A protein surface that mixes greasy and charged side chains sets a binder two tasks at once: cover the hydrophobic patch, and leave the charges around it with either water or a partner. The site on this RpiB/LacA/LacB family sugar-phosphate isomerase from Actinomycetota posed that problem to a 75-residue helical minibinder. All structures and outcomes here were computed, and none was checked by experiment.

Target: MLATVQASQGTKGQRSLIYIAGDRFAEPALVAIRTYLAERNKQYVEFGYLAGRNPGVSLQEFIPQVTEVVRKTDGDTGILVCGTGAGVEIGANRFPGIRASLCGSAKNAEWARVYDAANVLCIASWMLDDIDLSAILDAWYGSEYDGDINRRKMLHTFDEWAQSD

Starting binder: GMTLFEQARAEVLFILNNHGGDQKAIDRATELFLRFLAASIRAEKGEKEAGEAERRKVVPLLRKLANEVLAAKQQ

In silico complex, binder last:
């Protein structure tokens, strides 16, 4: 640990991680997302379908992988993709500390980040021709929570619901 | 003390920031991190000792890879 921690502190690179995943229906959107991230030198870890190397992967398998890491590190984010986008949003939001938002526009993404501290972006691959994915991603990574105390309390209450018996 | 998760994440982040275009290093780091996370999920689902043992095995492998990336960058 000491050598690795010291080496990490000595680099000027990215300090947060982006985790992406989807099923086989997600691949067209995942291609676009990988391209977006690479072009902007954003480092990411991919789970899920893995460009066909894991063709039978299910939402139940990859959603917990992404939610586990995102909920443990402030500033880390996830991008989850399926055909409708609804399945990954529903599934991810079962985990306390996760605020997943299906976004169809840059304004959706901005508001999810600014007002609701969203940390998992959900995308509907079947709507790829109907959304501006690059604009959504620009708004998502260009926005951060505004710090409102009352909404923070509300979000804490939502997390308590997920932890109840 | 850093948790095993924090250690694994730090190694992956270092590799991603310093790989110098070495796609094989990126692929190996991703594979190892997936092993780590699968072990974490197994531990949460009731295989606590097996999951923890696997996580303890993976962290040194990630550290070794990070050290190889560092050595290559310095040459």
């Amino acid at each position: 640990m000491l050598a690795t921690v010291q080496a990490s502190q000595g680099t000027k690179g990215q300090r947060s991680l982006i985790y992406i995943a989807g099923d086989r229906f997600a691949e067209p959107a995942l291609v676009a997302i990988r391209t977006y991230l690479a072009e902007r030198n954003k480092q990411y870890v991919e789970f899920g379908y893995l460009a066909g190397r894991n063709p039978g992967v299910s939402l139940q398998e990859f959603i917990p992988q992404v939610t586990e890491v995102v909920r443990k590190t402030d500033g880390d984010t996830g991008i989850l993709v399926c055909g409708t986008g609804a399945g990954v949003e529903i599934g991810a939001n079962r985990f306390p500390g996760i605020r997943a938002s299906l976004c169809g526009s840059a304004k959706n993404a901005e508001w999810a980040r600014v007002y609701d501290a969203a940390n998992v972006l959900c995308i509907a691959s079947w709507m790829l021709d109907d959304i501006d994915l690059s604009a959504i991603l620009d708004a998502w990574y260009g926005s951060e929570y505004d710090g409102d105390i009352n909404r923070r309390k509300m979000l804490h209450t939502f997390d308590e619901w997920a932890q109840s018996d | 003390g850093m948790t095993l998760f924090e250690q694994a994440r730090a190694e992956v982040l270092f590799i991603l920031n310093n790989h110098g275009g070495d796609q094989k290093a990126i692929d190996r780091a991703t594979e190892l991190f997936l092993r780590f996370l699968a072990a974490s999920i197994r531990a949460e689902k009731g295989e606590k000792e097996a999951g923890e043992a696997e996580r303890r095995k993976v962290v040194p492998l990630l550290r070794k890879l990070a050290n190889e990336v560092l050595a290559a960058k310095q040459q």

Each mutant carried one substitution and was compared with the incumbent, the best design up to that point.

R9L replaced an arginine in the binder's first helix that formed a salt bridge with target Asp76, hydrogen-bonded to the Arg15 backbone and lay against Leu17 and Thr73. Introduced into the binder, it severely compromised predicted affinity. The mutant could not be placed reliably on the target, probably because leucine can supply neither polar interaction.

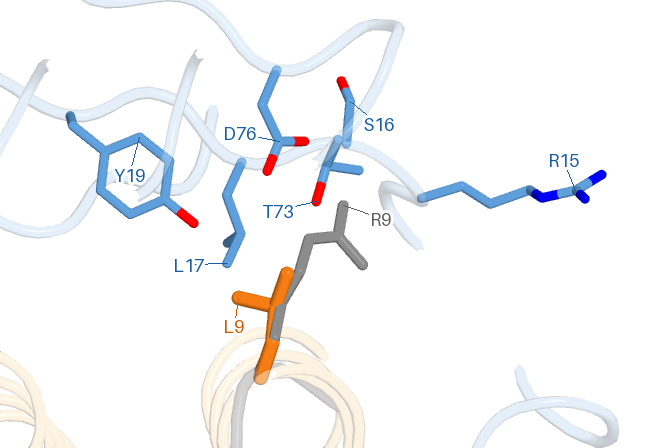
R9L laid onto the starting pose, with the old side chain gray, the new one orange and target residues including Arg15, Leu17 and Asp76 blue. The close-ups each come from a single predicted structure, whose polar contacts are dashed; some don't hold up in repeat predictions, and the text doesn't count them.

R63M changed a third-helix arginine that only grazed target Thr4. The predicted verdict on binding was no real change, and the incumbent stayed. Methionine found no lasting contact, suggesting that this position contributed little.

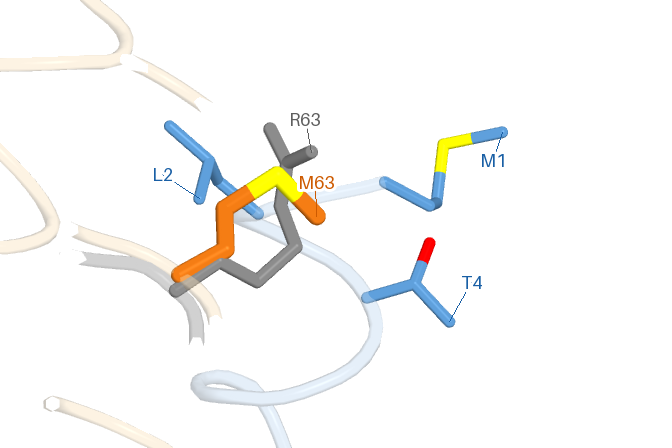
R63M with target Met1, Leu2 and Thr4.

L13I altered a first-helix leucine that rested on target Arg15 and Leu17. Here, modelled binding suffered. Isoleucine kept only the Leu17 contact, and the binder shifted on the target. The two side chains are isomers, so the likely cause was shape: isoleucine branches closer to the backbone.

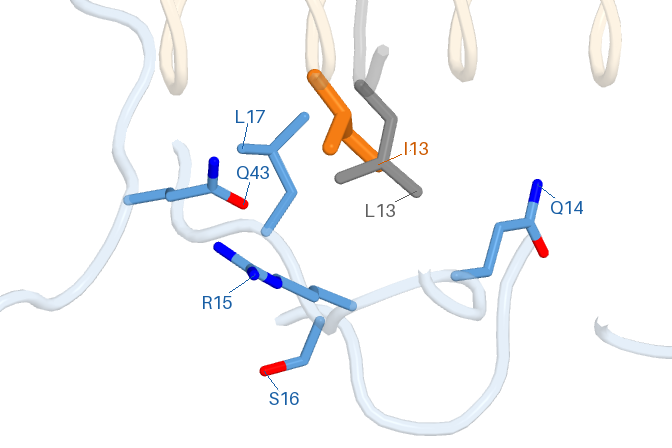
L13I with target Arg15, Leu17 and Gln43.

H19Y exchanged a binder loop histidine that brushed target Gln43. With this substitution, recognition was expected to continue essentially unaltered, and it was not kept. Tyrosine met Gln43 just as lightly, apparently gaining nothing from its larger ring.

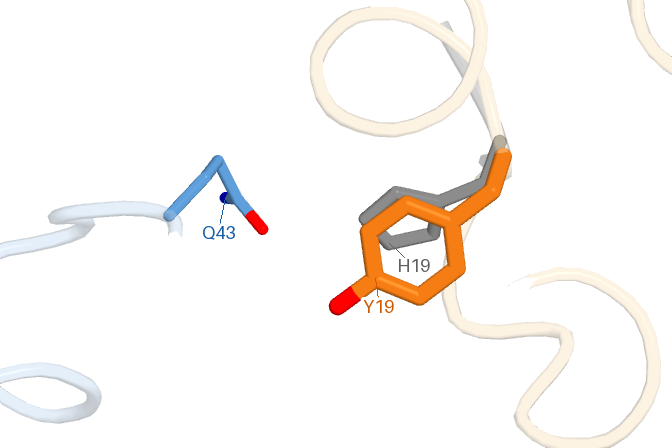
H19Y beside target Gln43.

L37T replaced a second-helix leucine that sat against target Phe47 and Val69. The prediction amounted to a large improvement, and this mutant became the incumbent. Threonine touched target Gln65, Glu68 and Val69, while binder Ser40 gained a contact with Glu68. A shorter side chain may have let the binder's helix settle more snugly against the target's.

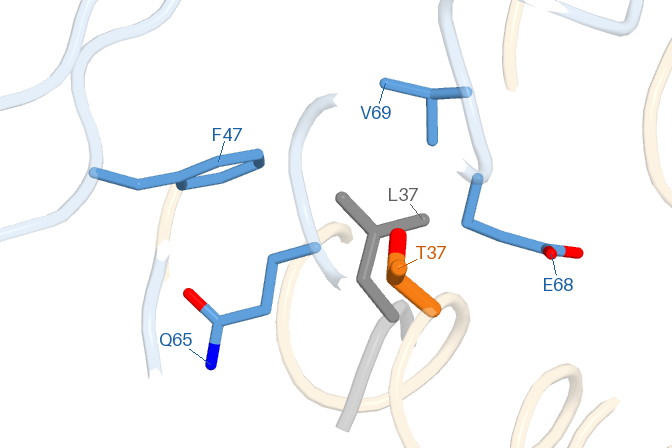
L37T with target Phe47, Gln65, Glu68 and Val69.

F5Q removed a first-helix ring that leaned on target Val69 and Lys72. It left predicted affinity about the same and was not carried forward. Glutamine held on to Lys72 alone. Elsewhere, binder Phe14 reached target Gln6, and binder Arg55 no longer sat near the like charge of Lys72, which may have offset the lost packing.

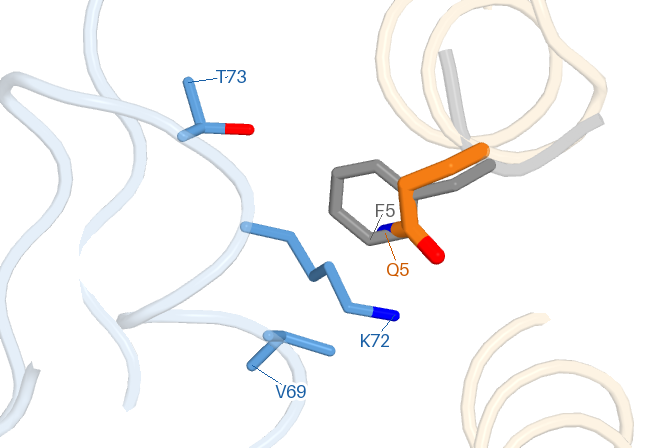
F5Q with target Val69, Lys72 and Thr73.

T30R changed a second-helix threonine that scarcely reached target Val45 and Glu46. The computed verdict was improved binding, so T30R joined L37T in the incumbent. Arginine lay along target Tyr44 and Val45 and hydrogen-bonded to the Tyr44 backbone, its length plausibly bridging a gap to that strand. Binder Leu13 also picked up target Gln43 and binder Phe33 picked up Phe47, although binder Arg9 lost touch with Leu17.

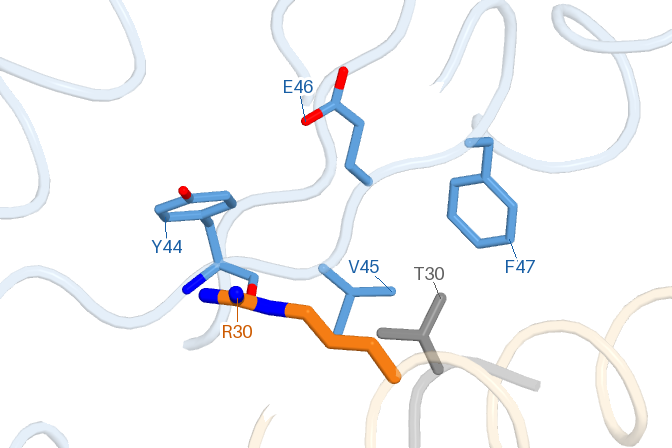
T30R with target Tyr44, Val45 and Glu46.

R9H replaced the arginine that still engaged target Asp76, Thr73 and the Arg15 backbone. In this case, predicted binding weakened. Histidine touched Leu17 and hydrogen-bonded to Asp76, but the salt bridge and backbone bond were gone, and packing changed elsewhere. Shorter and mostly uncharged, it seemed only a partial stand-in.

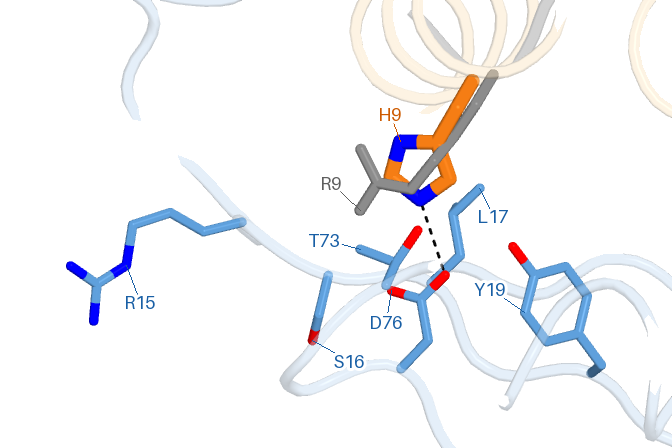
R9H with target Arg15, Leu17, Thr73 and Asp76.

R9T put threonine in place of the same arginine, the partner of target Asp76 and Arg15. Recognition was predicted to deteriorate sharply. As with leucine, no dependable bound arrangement emerged. Threonine is polar, but was presumably too short to reach either partner.

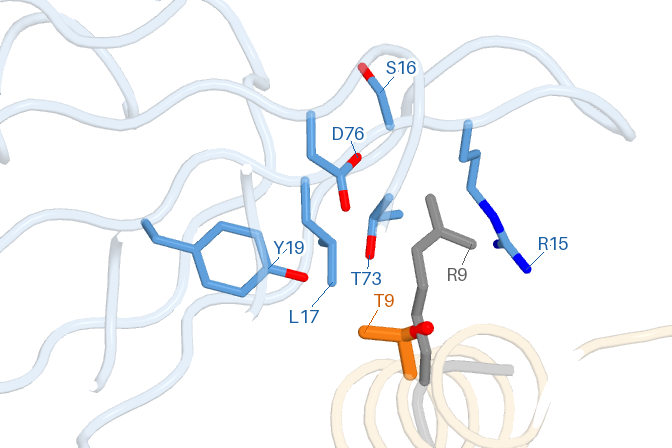
R9T with target Arg15, Thr73 and Asp76, overlaid on the incumbent's pose.

F33I exchanged a second-helix phenylalanine nestled among target Tyr19, Val45, Phe47 and Val69. The modelled result was a major setback. Isoleucine reached only Val45, and binder Leu13, Arg30 and Ile41 each lost some packing. This hydrophobic patch appeared to need the breadth of the aromatic ring.

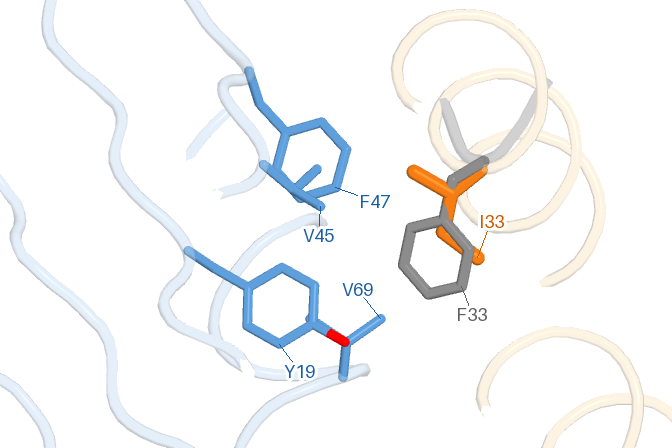
F33I with target Tyr19, Val45, Phe47 and Val69.

T37M replaced the binder threonine that by then touched target Phe47, Gln65 and Val69. Once introduced, it compromised predicted affinity. Methionine contacted Phe47, Glu68 and Val69, but binder Ile41 came away from target Pro64 and Glu68, and binder Glu44 lost its salt bridge to Arg71. Like the original leucine, it may have been too bulky for close seating.

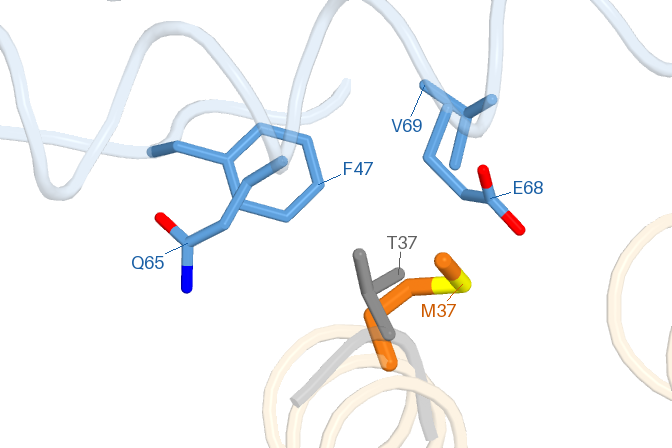
T37M with target Phe47, Gln65, Glu68 and Val69.

E44L removed a second-helix glutamate that paired with target Arg71 but also sat near the negative Glu68. The predicted verdict was steady binding, leaving the incumbent in place. Leucine only skimmed Glu68, while binder Ile41 gained target Gln65 and binder Thr37 lost Val69. Giving up an attraction and a repulsion together may have been an even trade.

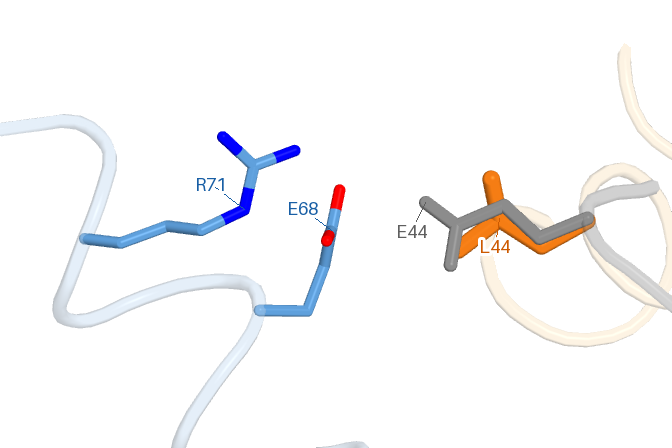
E44L with target Glu68 and Arg71.

N17Q lengthened a first-helix asparagine that touched target Gly13 and hydrogen-bonded to Gln43 and the Gln14 backbone. Modelled binding was largely unaffected, and asparagine stayed. Glutamine simply rested on Gln43. New contacts from binder Arg9, Ile41 and Asn67 to target Leu17, Gln65 and Met1, respectively, perhaps made up for the missing hydrogen bonds.

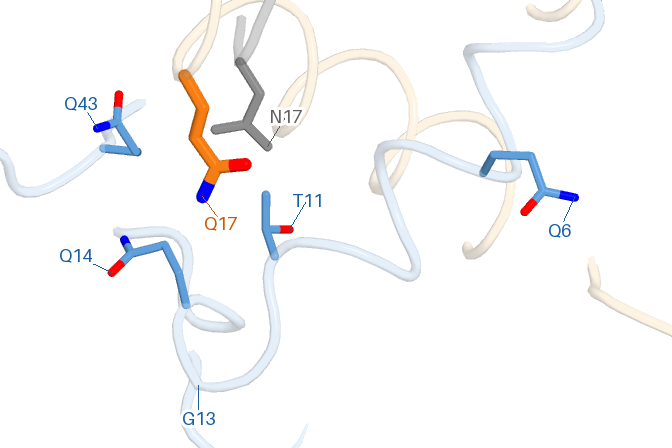
N17Q with target Gly13, Gln14 and Gln43.

E44R reversed the charge of the binder glutamate beside target Glu68 and Arg71. Recognition was expected to carry on much as before, so the substitution was not adopted. Arginine formed a salt bridge with Glu68 and faced a like charge in Arg71, a mirror of the old arrangement that probably preserved the balance.

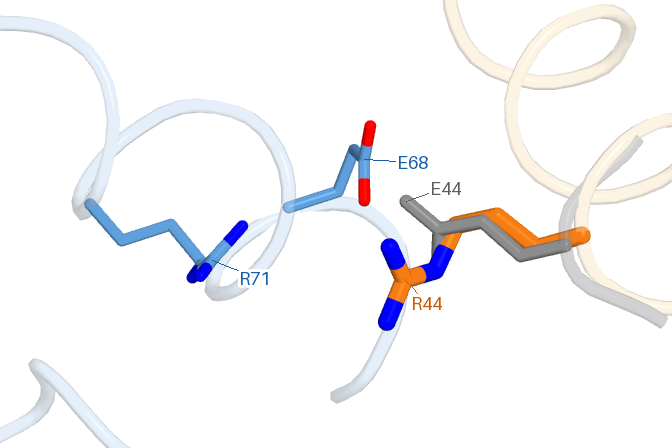
E44R with target Glu68 and Arg71.

F14Y added a hydroxyl to a first-helix ring that lay on target Gln6. It came out as a neutral change in the prediction, and the incumbent stood. Tyrosine lay on Ala7 instead, and binder Leu70 met target Ala3. These contacts near the target's N-terminus seemed to carry little weight.

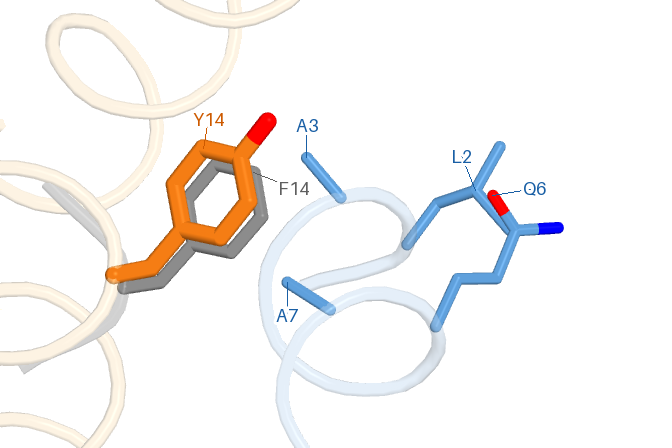
F14Y with target Ala3, Gln6 and Ala7.

E44W put tryptophan in place of the glutamate that bridged to target Arg71 next to Glu68. In the binder, it lowered predicted affinity. Tryptophan rested on target Phe95, while binder Ile41 gained Gln65 and binder Thr37 lost Val69. The neutral E44L mutant shared those last changes and also lacked the salt bridge, so the contacts did not fully explain the decline. The ring's bulk may have been responsible.

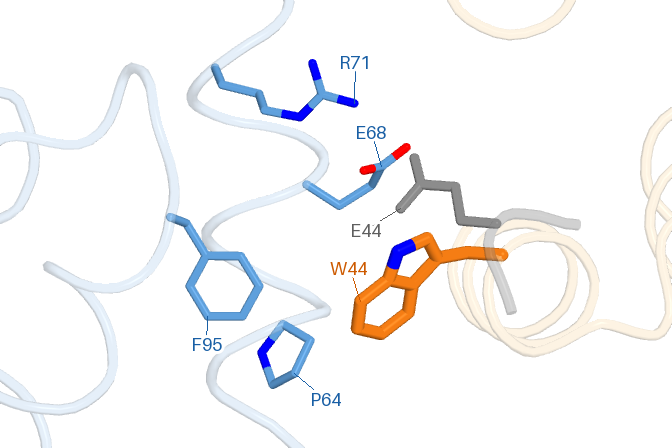
E44W with target Glu68, Arg71 and Phe95.

The best design overall was L37T+T30R, predicted to bind far better than the start, with a confidently modelled interface.

Final binder: GMTLFEQARAEVLFILNNHGGDQKAIDRARELFLRFTAASIRAEKGEKEAGEAERRKVVPLLRKLANEVLAAKQQ

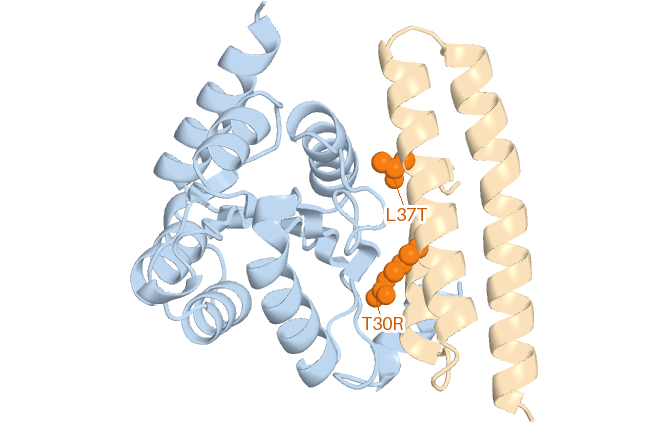
The final complex, with the target pale blue, the binder pale orange and the L37T+T30R side chains as orange spheres.

Taken together, the predictions favored a binder anchored through its first two helices. On the first, Arg9 reached target Asp76 and the Arg15 backbone, and Leu13 fitted better than its isomer. On the second, aromatic Phe33 covered the patch formed by target Tyr19, Val45, Phe47 and Val69, long Arg30 reached the Tyr44 backbone, and compact Thr37 sat against the target's helix.

Binder positions 5, 14, 17, 19 and 63 each tolerated the one alternative tried, and position 44 accepted either charge or leucine. The choices to avoid, by these predictions, were shorter side chains at 9, isoleucine at 13 or 33, leucine or methionine at 37, and tryptophan at 44.